Mutating a minibinder against a UspA-like protein

The target is the universal stress protein UspA-like protein from Coriobacteriia.

Target sequence: MAFNNVLVPYDGSDHSKKALSTAVELVAALPDAKLTALTVVPAYRVETAGSFHDVETQGGVPAGIVEYDQYKQAVQLVLDKAKAEQVESIGDIMAPLGERAIVDAVAESSVVEGIVEYAEKHEVDLIVMGRRGLGAIRAMLGSVSYGVLHSTDISVMTVK

Starting binder sequence: DPARAEMMAGFLEILIELVRSFKREGNTERIEKLIAFMKSEGYGPEALAKIYDIVNRPDGELDQ

Modelled complex:
């Protein structure tokens, strides 16, 4: 049994680039497999009048300041920008895969939830993640890789 | 809280786009409310400076 649908959470760090490069080598050897590089953008809910979402903000913008449609547009613009920056950052890393290479971005309130929900929705069968050194952003991938391993039954490979 | 700080940093990009949208509409009242909200949430001078840079630019430089 070979992997068919591989996901790499990607944030432009050296660790995520190494994970992506490793995943490209793996998927290049698996002619029917595809590879997705996924960026998760943190997003809070915006309350709307009468919406059941409006009482559960966790530091989100109150509905009296921003309309729901404006928030959704702002999020979409940030996702488009994040995807463009991701493509620029990736450069030629995914080039060997041609059309089997996918670059995507989603907005979620938790990076771990964003990765796991994306993986389950798209029937990902392998998640490839970098190990992070300790530092100010270690929580993005160090804590993220731990959280992903704890939160799903999907196979996870960590790359050093 | 490192998780809150990371969320605030990522959310700043969305706040910036909201300010651009409000400025294109000429909605200075909503811009003022958003800045007050950012202050109440603990956004510091560096984050606020990014917002003021957008607010104070000539209109022709705001289109993306």
């Amino acid at each position: 049994m070979a992997f068919n649908n591989v996901l790499v959470p990607y944030d432009g760090s050296d660790h995520s680039k190494k994970a992506l490069s490793t995943a490209v080598e793996l998927v290049a050897a698996l002619p029917d497999a595809k590879l997705t590089a996924l960026t998760v953008v943190p997003a809070y809910r915006v309350e709307t009048a009468g919406s059941f979402h409006d009482v559960e903000t966790q530091g989100g913008v109150p509905a009296g300041i921003v309309e729901y449609d404006q928030y959704k547009q702002a999020v979409q613009l940030v996702l488009d920008k994040a995807k463009a920056e991701q493509v620029e950052s990736i450069g030629d890393i995914m080039a060997p895969l041609g059309e089997r290479a996918i670059v995507d971005a989603v907005a979620e309130s938790s990076v771990v939830e964003g990765i796991v929900e994306y993986a389950e929705k798209h029937e990902v069968d392998l998640i490839v993640m970098g190990r992070r050194g300790l530092g100010a952003i270690r929580a993005m991938l160090g804590s993220v890789s731990y959280g992903v391993l704890h939160s799903t039954d999907i196979s996870v490979m960590t790359v050093k | 809280d490192p998780a809150r700080a990371e969320m605030m940093a990522g959310f700043l990009e969305i706040l910036i786009e909201l300010v651009r949208s409000f400025k294109r509409e000429g909605n200075t009242e909503r811009i003022e409310k958003l800045i007050a909200f950012m202050k109440s949430e603990g956004y510091g001078p560096e984050a606020l400076a990014k917002i003021y840079d957008i607010v104070n630019r000539p209109d022709g430089e705001l289109d993306q």

Every structure and binding outcome here comes from computation, and none has been measured.

Problem: What happens when the binder's first helix takes Met7→Tyr and Leu18→Asp?

Solution: Predicted binding is far weaker, so the starting design stays. Met7 rests against target Pro42 and Ser109, while Leu18 sits among target Val66, Gln70, Tyr71 and Ala74. The mutant cannot be placed reliably on the target. Burying aspartate's charge in that largely nonpolar site is a likely cost, though the tyrosine may contribute.

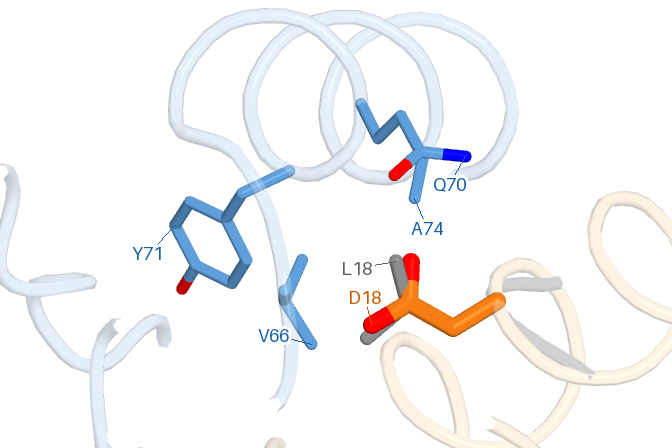
Leu18→Asp is overlaid on the earlier pose, with the old side chain gray, the new one orange, and target Val66, Gln70, Tyr71 and Ala74 blue. These views use one predicted model apiece and draw its polar contacts as dashes; the description keeps to bonds found in a majority of the models.

Problem: How does Glu13→Gln, in the same helix, affect the design?

Solution: It is predicted to be neutral and is not kept. Glutamine preserves the contact with target Val78 but gives up the salt bridge to target Lys81, which suggests that this charge pair adds little.

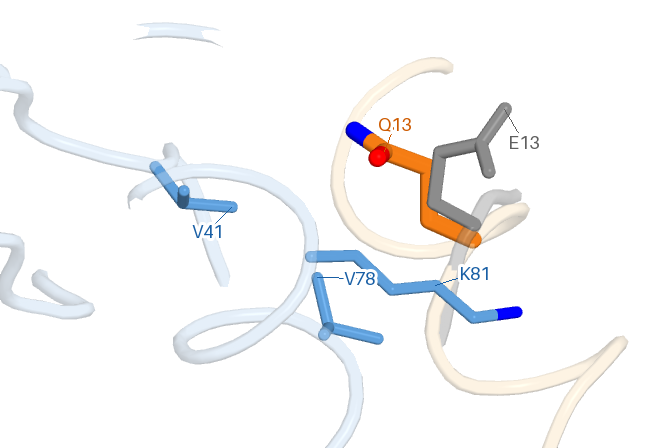
Glu13→Gln is shown with target Val41, Val78 and Lys81.

Problem: What do Phe11→Glu and Ser21→Tyr do together in the first helix?

Solution: The pair is predicted to be harmless, but is not adopted. Phe11 lies against target Tyr44, Val61 and Tyr71. Glutamate still touches Tyr44 and hydrogen bonds to its backbone and to Tyr71. Tyr21 leans on target Gln70, which serine only grazed. These gains may offset the loss of the phenyl ring and of the links from binder Met7, Glu25 and Arg30 to target Pro42, Gln70 and Glu67, respectively.

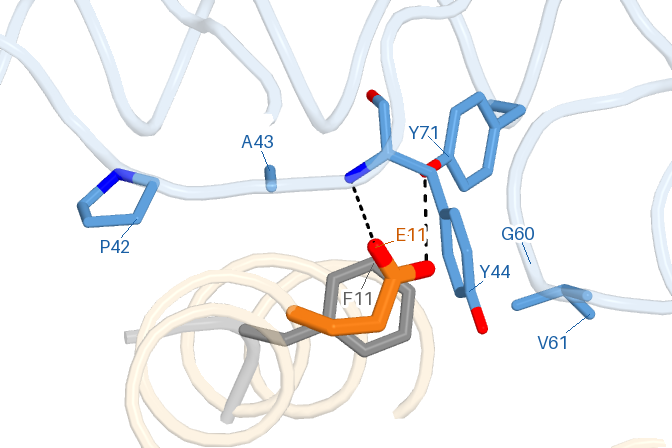
Phe11→Glu appears among target residues including Tyr44, Val61 and Tyr71.

Problem: Does adding a side chain to the first helix with Gly10→Val matter?

Solution: Predicted binding is about the same, and glycine stays. Where glycine hardly reaches target Pro42, valine meets both Val41 and Pro42, and binder Glu17 gains a contact with target Leu77. There seems to be room here, but filling it with nonpolar atoms brings no clear benefit.

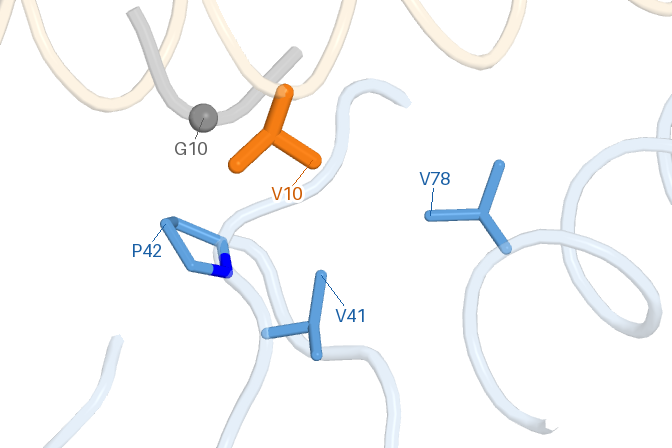
Gly10→Val is drawn beside target Val41, Pro42 and Val78.

Problem: What follows from Phe22→Arg and Glu25→Arg, late in the first helix?

Solution: They are predicted to be very harmful and are dropped. Phe22 covers target Val66 and Gln70, and Glu25 hydrogen bonds to that glutamine. No dependable bound arrangement emerges for the mutant. Two flexible, positive side chains probably substitute poorly for an aromatic ring and a hydrogen bond acceptor, but their separate effects are unknown.

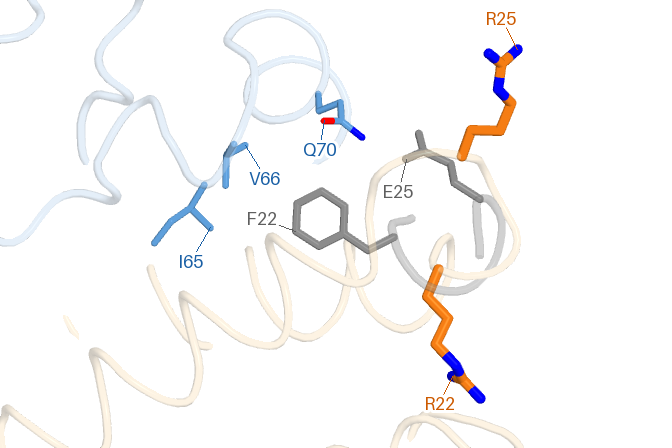
Phe22→Arg and Glu25→Arg are overlaid on the earlier pose near target Ile65, Val66 and Gln70.

Problem: How does the first helix respond to Phe11→Asp with Glu17→Ser?

Solution: The pair is predicted to diminish binding greatly, so neither is kept. It removes the ring lying against target Tyr44, Val61 and Tyr71 and shortens the side chain touching target Ala74, and the binder's placement becomes uncertain. Glutamate was tolerated at position 11 in another combination, so charge alone is an unlikely explanation. Aspartate may be too short for the same hydrogen bonds, or the accompanying mutations may make the difference.

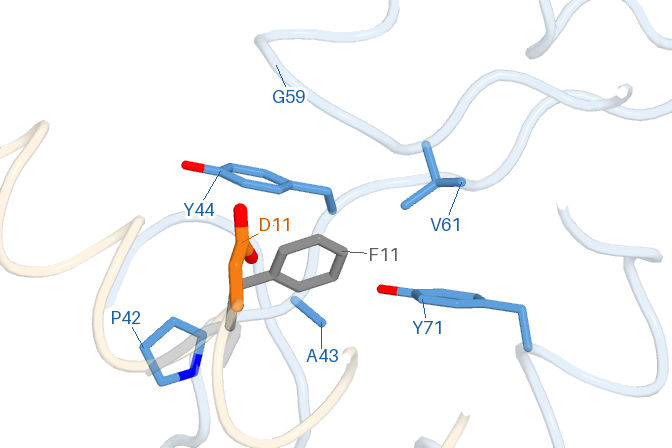
Phe11→Asp is superimposed on the earlier pose beside target Tyr44, Val61 and Tyr71.

Problem: What is the effect of Arg4→Leu and Leu18→Phe, both in the first helix?

Solution: They are predicted to be strongly deleterious and are set aside. Arg4 has no consistent target contact, whereas Leu18 fits between target Val66, Gln70, Tyr71 and Ala74. A rigid ring may be too bulky for that space, although the mutant yields no trustworthy complex in which to check.

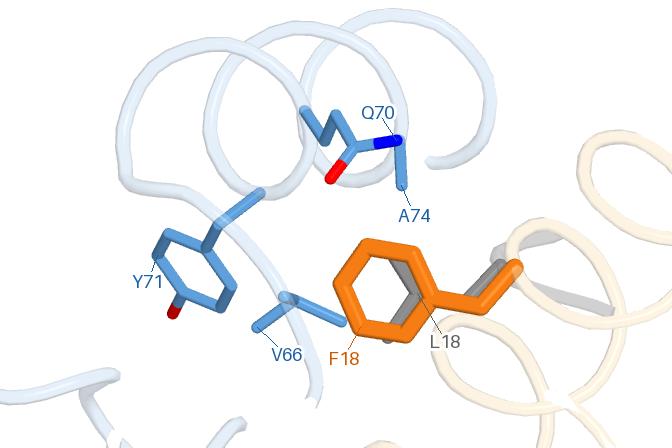
Leu18→Phe is shown with target Val66, Gln70, Tyr71 and Ala74.

Problem: What comes of Phe11→Met and Arg20→Lys in the first helix, plus Phe37→Tyr in the second?

Solution: Predicted binding is far stronger, and this mutant becomes the best design so far. Met11 keeps the contacts with target Tyr44 and Tyr71 while trading Val61 for Ala43. Tyr37 still lies on target Gly60, Val61, Pro62 and Ile65, and adds a hydrogen bond to the Gly60 backbone. Binder Arg30 also gains one to target Gln70. Lys20 replaces an arginine with no regular partner and sits near target Lys81, a like charge. The adaptable methionine and the new hydroxyl are plausible sources of the gain, but neither is tested alone.

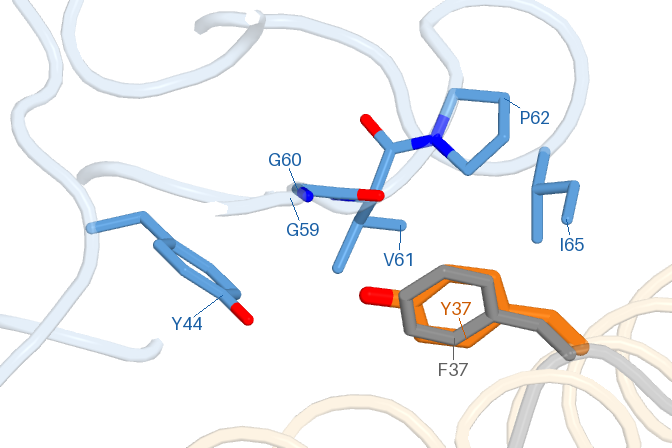
Phe37→Tyr appears with target residues including Gly60, Val61, Pro62 and Ile65.

Problem: What does Leu15→Tyr do in the first helix of this new design?

Solution: It is predicted to boost binding and is carried forward. Leucine makes no lasting contact with the target, but the longer tyrosine reaches target Val61, and binder Ile14 picks up target Ala43. The ring may cover surface left open when binder Phe11 became methionine.

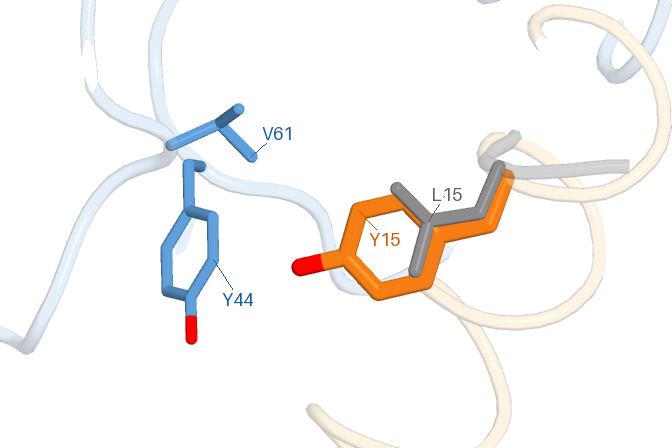
Leu15→Tyr is drawn next to target Tyr44 and Val61.

Problem: How do two first-helix methionines, Gly10→Met and Leu18→Met, fare?

Solution: Predicted binding is much weaker than for the best design so far, and both are discarded. Met10 settles against target Val41 and Pro42, but Met18 holds only target Tyr71, losing Val66, Gln70 and Ala74. Binder Ile14 and Tyr15 lose their new contacts, and a salt bridge from binder Glu17 to target Lys81 disappears. Leucine's branched shape probably fills its site better, though Met10 could also be shifting the helix.

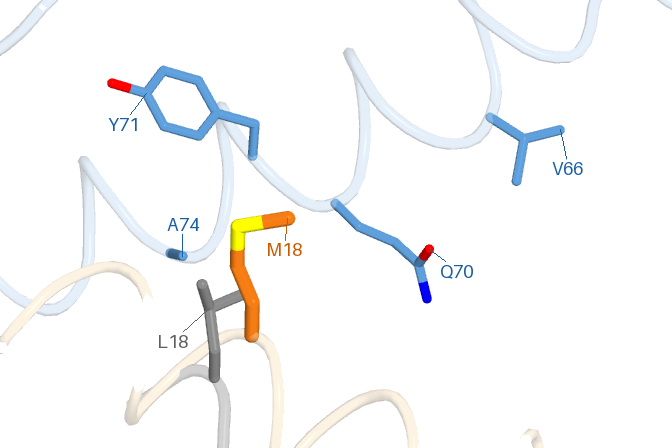
Leu18→Met is shown among target Val66, Gln70, Tyr71 and Ala74.

Problem: What about Gly10→Ser in the first helix with Asp59→Ile in a loop?

Solution: The pair is predicted to be beneficial, and both join the best design so far. Serine turns glycine's glancing approach into a contact with target Pro42 and a hydrogen bond to its backbone. Binder Tyr37 gains packing against target Gly60, and binder Lys20 is no longer close to target Lys81, although the Ile14 contact with target Ala43 and the Glu17 salt bridge are lost. Position 59 has no stable target contact either way, making serine the likelier, though unproven, contributor.

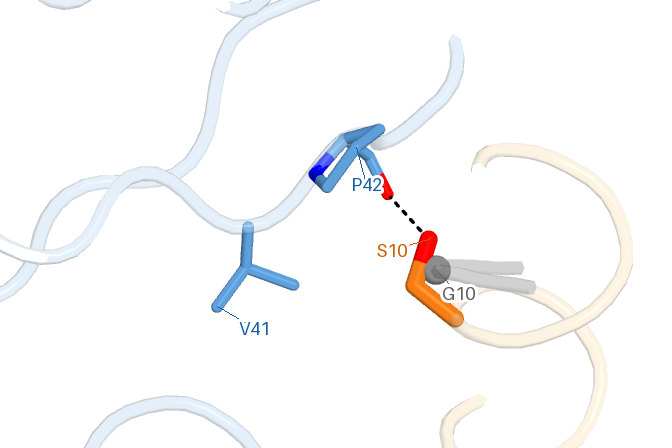
Gly10→Ser appears beside target Val41 and Pro42.

Problem: What happens with Met11→Leu in the first helix and Leu34→Val in the second?

Solution: This mutant is predicted to be very harmful and is not retained. Leu11 keeps target Ala43 but loses Tyr44 and Tyr71, and Val34 only brushes target Ile65, on which leucine rested. Binder Ser21 loses its hydrogen bond to target Gln70, and binder Arg30 its salt bridge to target Glu67. Both replacements have less reach, which may loosen both helices against the target.

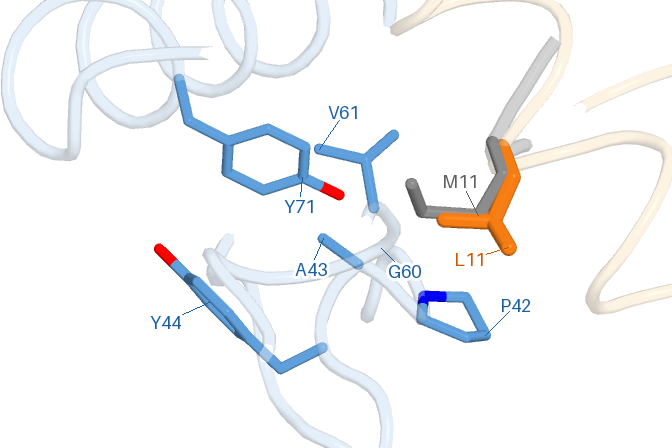
Met11→Leu is drawn with target residues including Ala43, Tyr44 and Tyr71.

Problem: How do Met7→Gly, Ile14→Arg and Glu25→Asp, along the first helix, change things?

Solution: They are predicted to diminish binding sharply, and none is kept. Met7 spans target Pro42, Ala43, Tyr44 and Ser109, Ile14 nestles against target Tyr71, Val75 and Val78, and Glu25 hydrogen bonds to target Gln70. The mutant has no convincing docked position. Any of the three could be responsible: glycine removes packing and tends to destabilize helices, arginine brings charge to a hydrophobic patch, and aspartate shortens a polar reach.

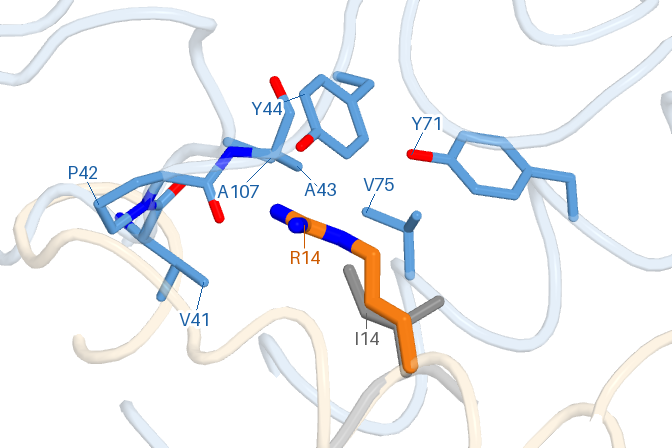
Ile14→Arg is laid over the earlier pose near target Ala43, Tyr71 and Val75.

Problem: What if two of those positions instead take Met7→Thr and Ile14→Leu?

Solution: Predicted binding is far weaker, leaving the best design so far unchanged. Thr7 touches only target Tyr44. Leu14 keeps isoleucine's partners and adds target Ala74, while binder Leu18 loses target Gln70. Losing methionine's broad coverage seems the simplest explanation, but the altered branching at position 14 may matter too.

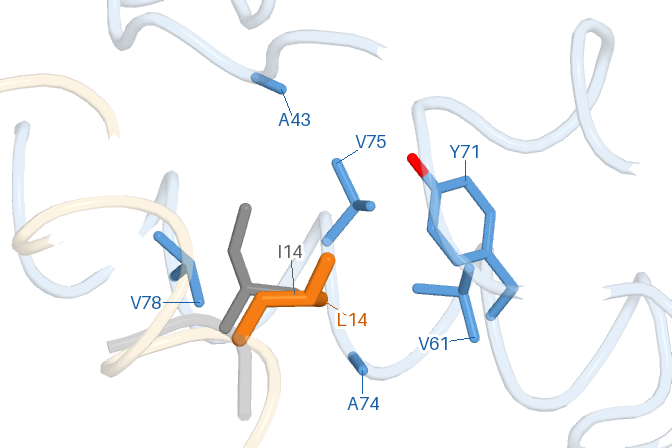
Ile14→Leu is shown with target residues including Tyr71, Ala74, Val75 and Val78.

Problem: What results from Glu17→Tyr in the first helix and Tyr37→Leu in the second?

Solution: The pair is predicted to be deleterious and is dropped. Tyr17 adds target Val78 to the existing Ala74 and Leu77 contacts. Leu37 keeps target Pro62 and Ile65 but loses Gly60 and Val61, along with the backbone hydrogen bond. The loss at position 37 probably outweighs any gain at 17.

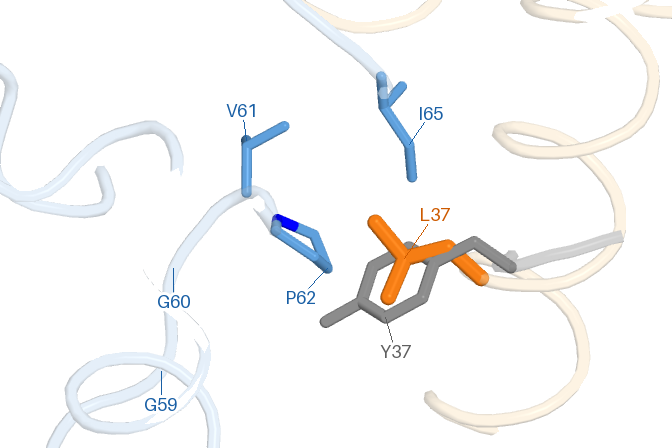
Tyr37→Leu appears near target Gly60, Val61, Pro62 and Ile65.

Problem: Does shortening two first-helix acids, Glu6→Asp and Glu13→Asp, make a difference?

Solution: The change is predicted to be neutral and is not adopted. Glu6 only skims target Pro42 and Val111, and Asp6 skims Pro42 alone. Asp13 still meets target Val78, while binder Tyr37 loses its packing against target Gly60. Both acids seem to lie at the rim of the interface, where length matters little.

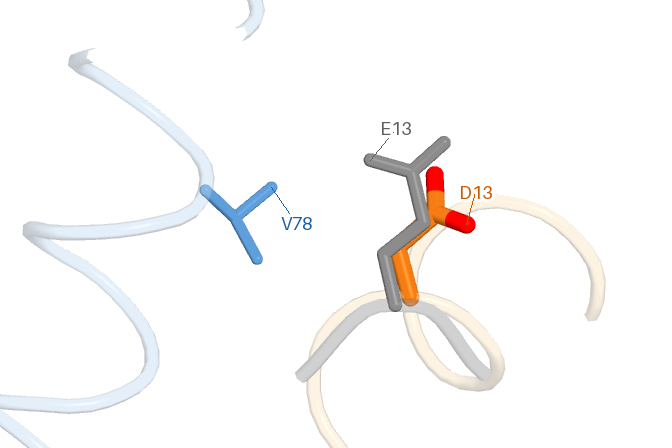
Glu13→Asp is drawn beside target Val78.

The best design overall carries Gly10→Ser, Phe11→Met, Leu15→Tyr, Arg20→Lys, Phe37→Tyr and Asp59→Ile. Its predicted binding is far stronger than that of the starting design, and its interface is modelled with confidence.

Final binder sequence: DPARAEMMASMLEIYIELVKSFKREGNTERIEKLIAYMKSEGYGPEALAKIYDIVNRPIGELDQ

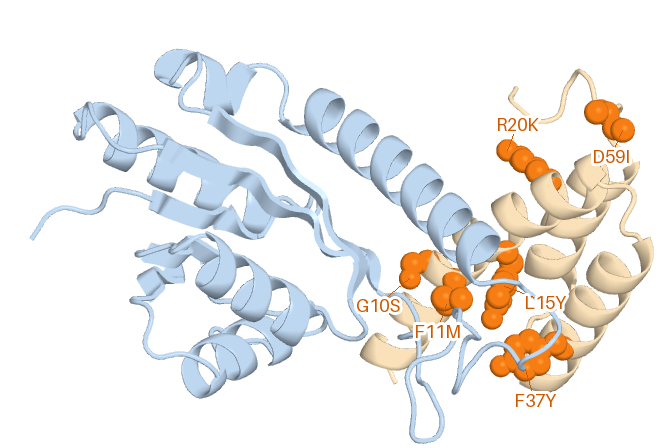
The whole final complex shows the target in pale blue and the binder in pale orange, with side chains that differ from the start as orange spheres.

Against this target, the predictions favor a closely fitted nonpolar face on the binder's first helix. Ile14, Leu18 and Phe22 cover the target surface from Val66 to Val78, while long, flexible methionines at 7 and 11 lie against the target loop from Pro42 to Tyr44. Tyrosine at 15 extends this face to target Val61. On the second helix, Leu34 and an aromatic ring at 37 meet the target loop around Pro62 and Ile65.

The favored designs also pair packing with hydrogen bonds to the target's loop backbone, through a small serine at 10 for Pro42 and a tyrosine at 37 for Gly60. Polar binder residues complete the site, with Ser21 and Glu25 bonding to target Gln70 and Arg30 pairing with target Glu67. Binder positions 6 and 13 tolerate conservative changes.

The predictions argue against replacing Leu18, putting charge at 14 or 22, and shortening the side chains at 7, 34 or 37, as well as against aspartate or leucine at 11. Each of these cautions rests on mutants with more than one change, but together they favor preserving the shape and reach of the central side chains while adding contacts around them.